How can a binder suit a surface where charged side chains crowd around oily ones? This site on holo-[acyl-carrier-protein] synthase from Leptospira biflexa serovar Patoc mixes both across helices and loops. The binder is a nanobody, with residues numbered sequentially along each chain. Every structure and binding effect here is computed, not measured.

Target sequence: MLSVGNDIVENERIRELLQKHGDRFLKRVFTDDEVEYCHKHKDPVPFLAGRFACKEAVIKALNLEPGQVADMREIELAGTNFGKKTLVIHGKTEKFFREKGFTGSSVSISHADHYSTAVVVFFKEPK

Starting nanobody, the first running best: DVQLVESGGGLVQAGGSLRLSCAASGFTDPFAYLYWGRQAPGKGREWVSGIAVISDNTYYASSVKGRFTISRDNAKNTLYLQMNNLKPEDTALYYCATQIFDEDDPSRSTIYWGQGTQVTVSS

The two are predicted to dock like this:
């Protein structure tokens, strides 16, 4: 069993959300670690947009209904120094992941000047 | 106060199309979800389609995917549901709803409902 989710995000839409809502936007969508990492860059917006796209891609791959939408901070792109970024799913969202029968995931994120995109694949190993 | 007013329902033959509208007001939360639900006679409420205000990403129940399209006009603060290739089993009271999340605890939310608009699909 395999499920795919993807999303593409205009970097300027994230910049507008950040300008209009500031910390309220950041605290609602991103973990403290994600915010800290993105703000190490001269322009954090493409990196925030990539993580936003990742969170949306996960929601699509899980095919969640509105009443099932979990805290977006439960969907985290985490990583170690210089290492590969890893998709980590927590809490209620992790429960949905297990209930759908998935056992693994893979994620890829790309940035361009105006857009950021993420692709997420969820899979269940046969037997 | 949150207000949701549906329109566009009616009687249509199987295979036909309808476009539902929902005039929404009383909220400006960029994190809200807007969605359509329906309730057929003698059945429970069924989620149909939703759109996240923050991203404009759309979601569909498997029973309507490929036939229904949700969209939003931010300038008019209006939610739409384009329903194509209608089937008798699509007959229901269709209502729009918004799910607004608590600012301090996004695991908590309040759902606001419209009164609904009737869609009847004849065979």
């Amino acid at each position: 069993m395999l499920s795919v989710g993807n999303d593409i995000v205009e970097n300027e839409r994230i910049r507008e959300l950040l300008q209009k809502h500031g910390d309220r936007f950041l605290k609602r969508v991103f973990t403290d670690d994600e915010v800290e990492y993105c703000h190490k860059h001269k322009d954090p917006v493409p990196f925030l947009a990539g993580r936003f796209a990742c969170k949306e891609a996960v929601i699509k791959a899980l095919n969640l209904e509105p009443g099932q939408v979990a805290d977006m901070r439960e969907i985290e792109l985490a990583g170690t120094n210089f290492g590969k970024k890893t998709l980590v799913i927590h809490g209620k969202t992790e429960k949905f992941f297990r209930e759908k029968g998935f056992t693994g995931s893979s994620v890829s994120i790309s940035h361009a000047d105006h857009y950021s995109t993420a692709v997420v694949v969820f899979f269940k190993e046969p037997k | 106060d949150v207000q949701l007013v549906e329109s566009g329902g009616g009687l249509v033959q199987a295979g036909g199309s309808l476009r539902l509208s929902c005039a929404a007001s009383g909220f400006t939360d960029p994190f809200a979800y807007l969605y359509w639900g329906r309730q057929a006679p003698g059945k429970g409420r069924e989620w149909v389609s939703g759109i996240a205000v923050i991203s404009d990403n759309t979601y569909y129940a498997s029973s309507v995917k490929g036939r229904f399209t949700i969209s939003r006009d931010n300038a008019k603060n209006t939610l739409y549901l384009q329903m194509n290739n209608l089937k008798p089993e699509d007959t229901a009271l269709y209502y729009c709803a918004t799910q607004i999340f608590d600012e301090d605890d996004p695991s908590r939310s309040t759902i606001y409902w419209g009164q609904g608009t009737q869609v009847t699909v004849s065979s």

## Y59N

Problem: Binder Y59, in CDR2, hydrogen-bonds to target E56 and rests against I59. Can you tell whether Y59N damages the interface?

Solution: Yes, predicted binding suffers. The variant has no reliable placement, perhaps because asparagine lacks the ring's reach and surface. Y59 stays.

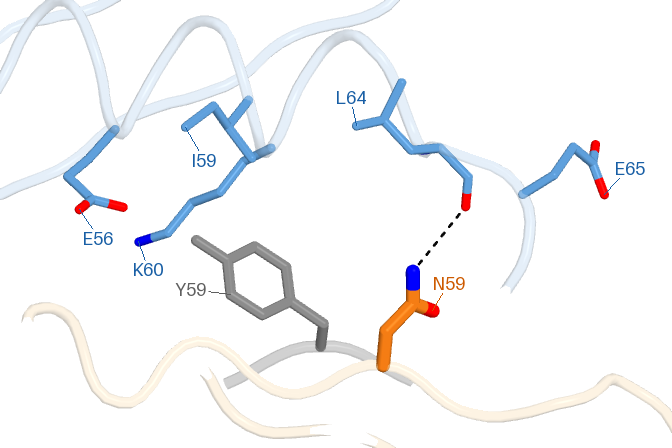
Y59N near target E56, I59 and K60, with the old side chain gray, the new one orange and target residues blue. In every panel, a dashed line is a polar contact in that particular model; some don't hold up in repeat predictions, and the text doesn't count them.

## F101G

Problem: Binder F101, in CDR3, lies against target R28. Is the predicted effect of F101G on affinity positive, negative or null?

Solution: Negative. No dependable complex emerges. Glycine probably sacrifices ring packing and loosens the loop, and F101 remains.

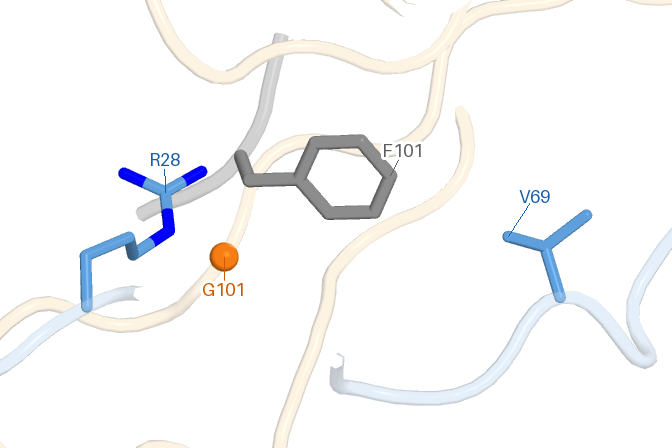
F101G near target R28 and V69.

## P30E

Problem: Binder P30, in CDR1, touches target H21. If the running best acquires P30E, which way does modelled binding move?

Solution: Probably nowhere. Glutamate forms a salt bridge to target K20 and a hydrogen bond to H21, but these may only repay the cost of shedding water. The change is not kept.

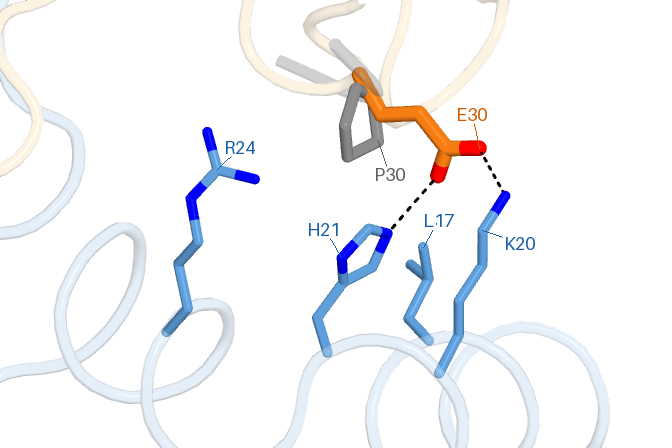
P30E near target K20, H21 and R24.

## P30I and I54L

Problem: Binder P30 touches target H21. In CDR2, I54 contacts target L17, F25 and F52, and its backbone hydrogen-bonds to R13. Classify predicted binding with P30I and I54L as increased, decreased or unchanged.

Solution: Greatly increased, and this variant becomes the running best. The binder shifts, with I30 touching target H21, R24 and F25 and making a backbone hydrogen bond to R28. L54 retains its predecessor's partners. Better hydrophobic fit is plausible, though this pair cannot apportion the credit.

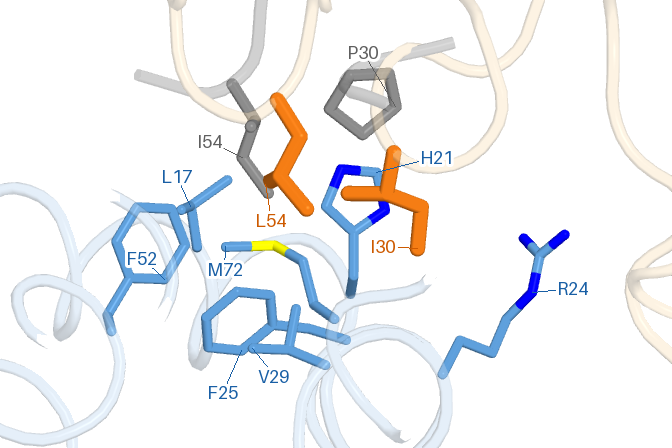
P30I and I54L among target L17, H21, R24, F25 and F52.

## D29H

Problem: Binder D29, in CDR1, now forms a salt bridge with target K20 and a hydrogen bond with H21. Does the D29H variant lose affinity?

Solution: Yes, predicted affinity falls sharply, and no convincing pose appears. Negative charge probably matters beside this basic helix. D29 stays.

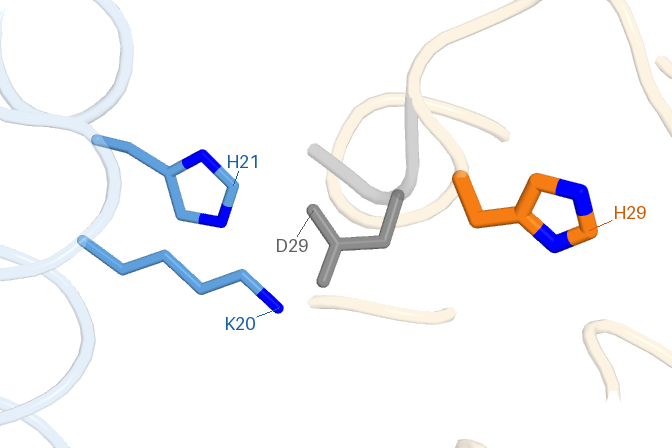
D29H near target K20 and H21.

## G50F

Problem: Binder G50, in CDR2, grazes target P66. Claim: the G50F variant binds better than the running best. Agree or disagree?

Solution: Disagree; it is predicted to bind worse. F50 only brushes target V69. Despite new polar contacts elsewhere, binder Y59 leaves target L64 and E65, suggesting that the bulk disturbs its neighbours. Glycine remains.

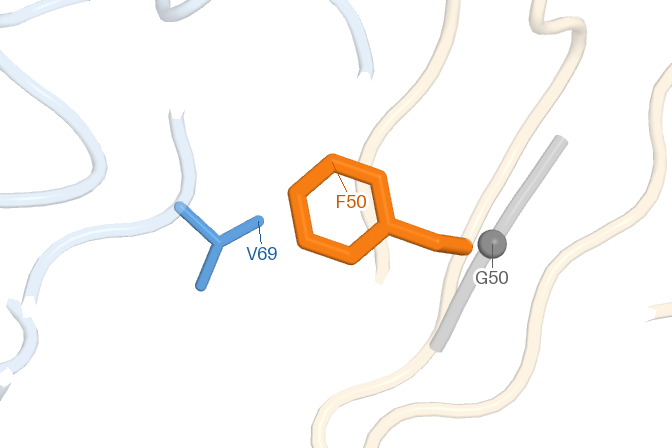
G50F beside target V69.

## D29Y

Problem: Binder D29 engages target K20 and H21. Would D29Y damage the interface?

Solution: Yes, computed binding suffers badly. Tyrosine finds no lasting partner, the binder shifts, and its I30 loses target R24, F25 and R28. As with histidine, lost charge or added bulk may be responsible. The change is dropped.

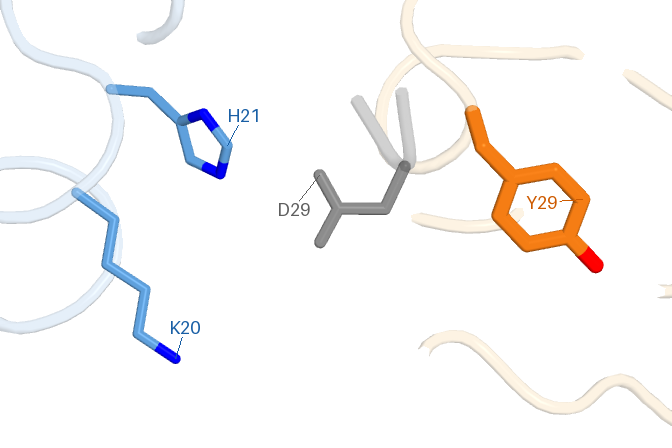
D29Y near target K20 and H21.

## I30W

Problem: Binder I30 contacts target H21, R24, F25 and R28. Is the expected effect of I30W on affinity positive, negative or null?

Solution: Strongly negative. Tryptophan keeps only target H21 and F25, and in the shifted pose binder D29 loses its polar contacts. The ring is probably too large, and I30 stays.

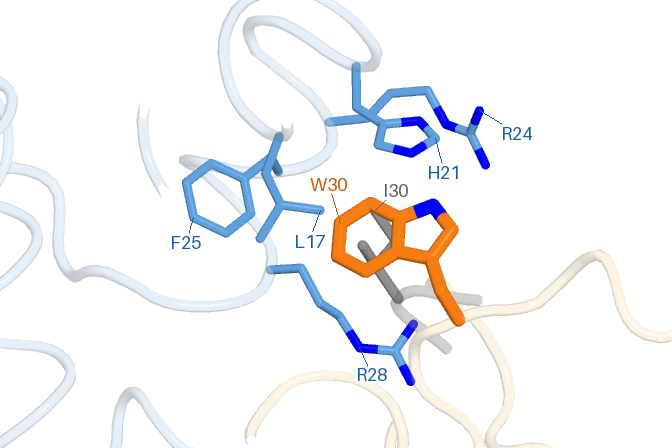
I30W among target H21, R24, F25 and R28.

## N57K

Problem: Binder N57, in CDR2, sits against target I59 and K60. Suppose the running best acquires N57K: where does predicted binding go?

Solution: Steeply downward, with no trustworthy pose. A longer, positive side chain may repel target K60. Asparagine remains.

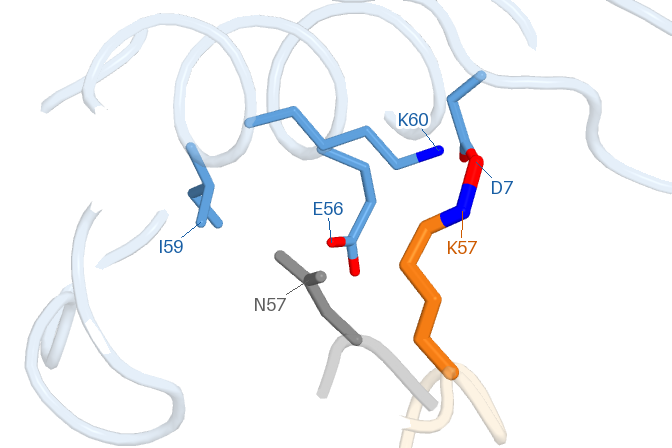
N57K near target E56, I59 and K60.

## Y33F and D56F

Problem: Binder Y33, in CDR1, touches target V69, while D56, in CDR2, has no consistent partner. With Y33F and D56F, is modelled binding increased, decreased or unchanged?

Solution: Decreased. F33 keeps target V69 and F56 meets target R13, but binder L54 loses its backbone bond to that arginine. The new ring may disturb this bond, although either change could be at fault. Neither is kept.

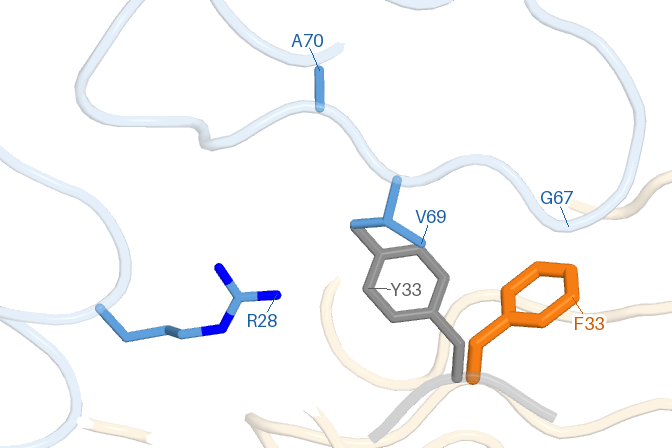
Y33F near target G67, V69 and A70.

## F31E and Y33F

Problem: In CDR1, binder F31 lies against target R24 and R28, and Y33 against target V69. Does the variant with F31E and Y33F lose affinity?

Solution: Yes, a large loss is predicted, and no credible complex forms. Lost aromatic packing could explain it, but this variant does not separate the changes. Both are discarded.

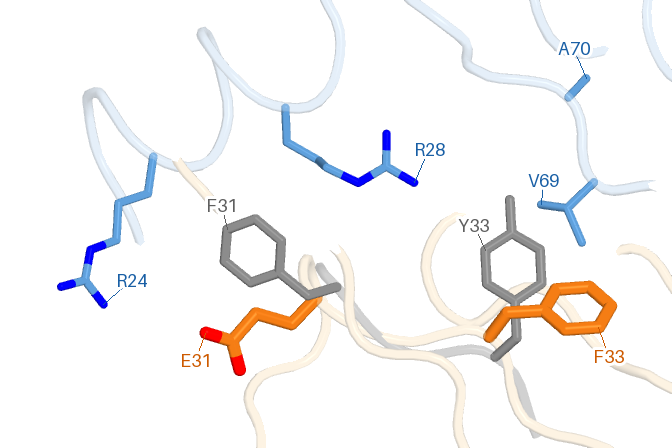
F31E and Y33F near target R24, R28 and V69.

## L54D

Problem: Binder L54 nestles among target L17, F25 and F52. Claim: L54D improves on the running best. Agree or disagree?

Solution: Disagree; predicted binding is far worse, with no reliable pose. Burying a carboxylate in this oily pocket is probably costly. Leucine stays.

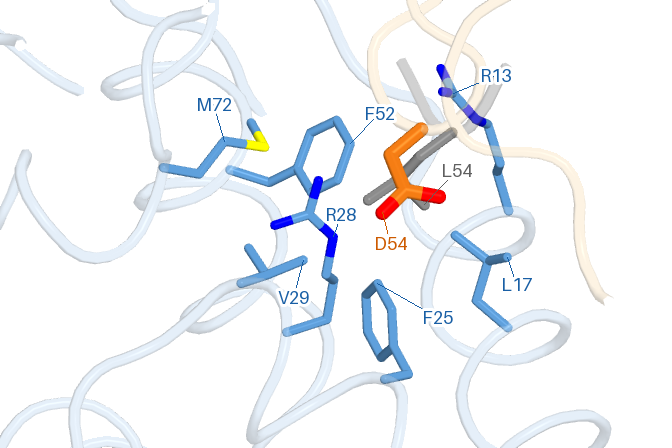
L54D, laid onto the earlier design's pose, among target L17, F25 and F52.

## F101D and P106S

Problem: In CDR3, binder F101 now touches target V69, and P106 touches target R73. Do F101D and P106S together harm the interface?

Solution: Yes, modelled binding suffers greatly. D101 gains a salt bridge to target R28, while S106 only skims target D71, R73 and K92. The bridge apparently cannot replace the lost packing, though neither change is isolated. Neither carries forward.

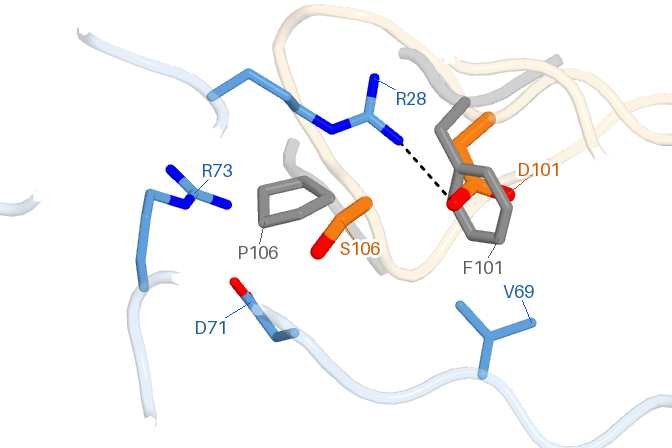
F101D and P106S near target R28, V69, D71 and R73.

## F31E

Problem: Binder F31 rests on target R24 and R28. Is the computed effect of F31E alone on affinity positive, negative or null?

Solution: Strongly negative, again without a dependable pose, so the damage does not require Y33F. Here the arginines seem to favor a flat ring over an opposite charge. F31 remains.

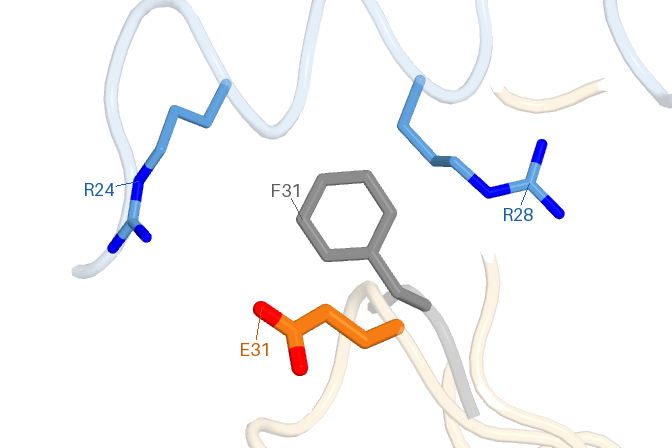
F31E near target R24 and R28.

## E103D

Problem: Binder E103, in CDR3, lies against target R24 and forms a salt bridge with it. If the running best takes on E103D, which way does predicted binding move?

Solution: Upward, making this the running best. D103 keeps both interactions. Binder D29 switches from target K20 and H21 to R24, which binder I30 releases, and binder P106 meets target R28. The shorter acid may let both loops settle better around these arginines.

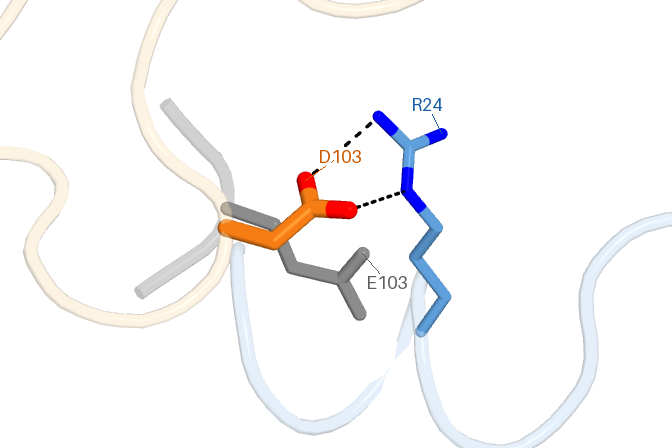
E103D beside target R24.

## Y35F

Problem: Binder Y35, in CDR1, touches G67 in a target loop. Classify expected binding after Y35F as increased, decreased or unchanged.

Solution: Greatly decreased. F35 touches target P66 instead. The hydroxyl seems important, but the contacts do not explain so large a loss. Tyrosine stays.

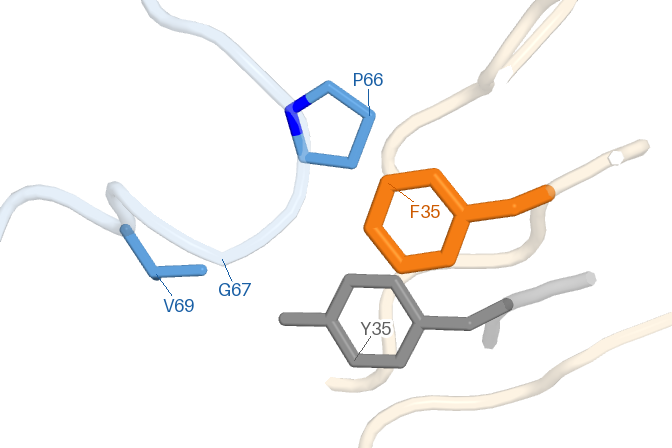
Y35F near target P66, G67 and V69.

## L54I

Problem: Binder L54 now contacts target L17 and F52, with its backbone bonded to R13. Does the L54I variant lose affinity?

Solution: Yes, predicted affinity drops. Isoleucine keeps those partners and adds target F25, so the contacts offer no simple explanation. Branching next to the backbone may fit less well. This reversal suggests that I54L contributes to the earlier paired gain, and L54 remains.

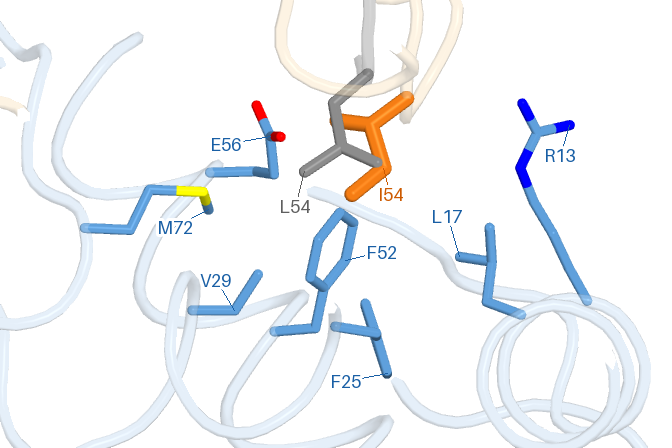
L54I among target R13, L17, F25 and F52.

## L54V and Y59W

Problem: Binder L54 contacts target R13, L17 and F52, while Y59 now rests on target L64 and P66. Claim: the variant with L54V and Y59W is a better binder. Agree or disagree?

Solution: Disagree; it is predicted to bind far worse. V54 keeps the same partners, and W59 retains only target P66. Valine may underfill the pocket, or tryptophan may fit the loop poorly. Neither is kept.

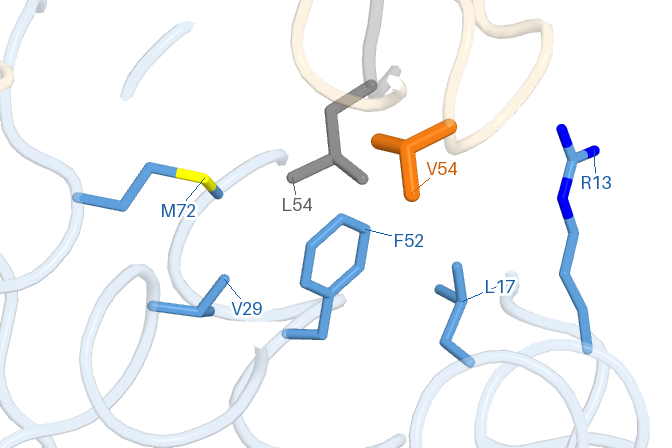
L54V among target R13, L17 and F52.

## What this target wants

The overall best carries P30I, I54L and E103D. It is predicted to bind far better than the start, with moderate confidence in its modelled interface.

Final sequence: DVQLVESGGGLVQAGGSLRLSCAASGFTDIFAYLYWGRQAPGKGREWVSGIAVLSDNTYYASSVKGRFTISRDNAKNTLYLQMNNLKPEDTALYYCATQIFDDDDPSRSTIYWGQGTQVTVSS

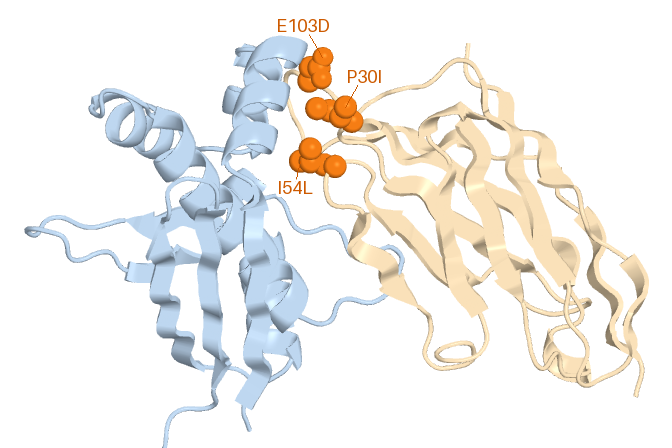
The final complex, with the target pale blue, the binder pale orange and side chains that differ from the start as orange spheres.

The predictions favor fitted hydrophobic groups flanked by acids. Binder position 54 prefers leucine against target L17 and F52, and isoleucine at binder position 30 is accommodated beside target H21. Target R24 and R28 take aromatic packing from binder F31, with F101 also covering target R28 and V69, while binder D29 and D103 pair with target R24. Along the target loop, the predictions favor the binder's tyrosines at 35 and 59, and beside target E56 and K60, its neutral N57.

They disfavor an acid at binder position 54 or 31, lysine at 57, large rings at 29, 30 or 50, removal of the rings at 59 or 101, and loss of the Y35 hydroxyl. An added salt bridge or extra contact does not by itself promise better predicted binding.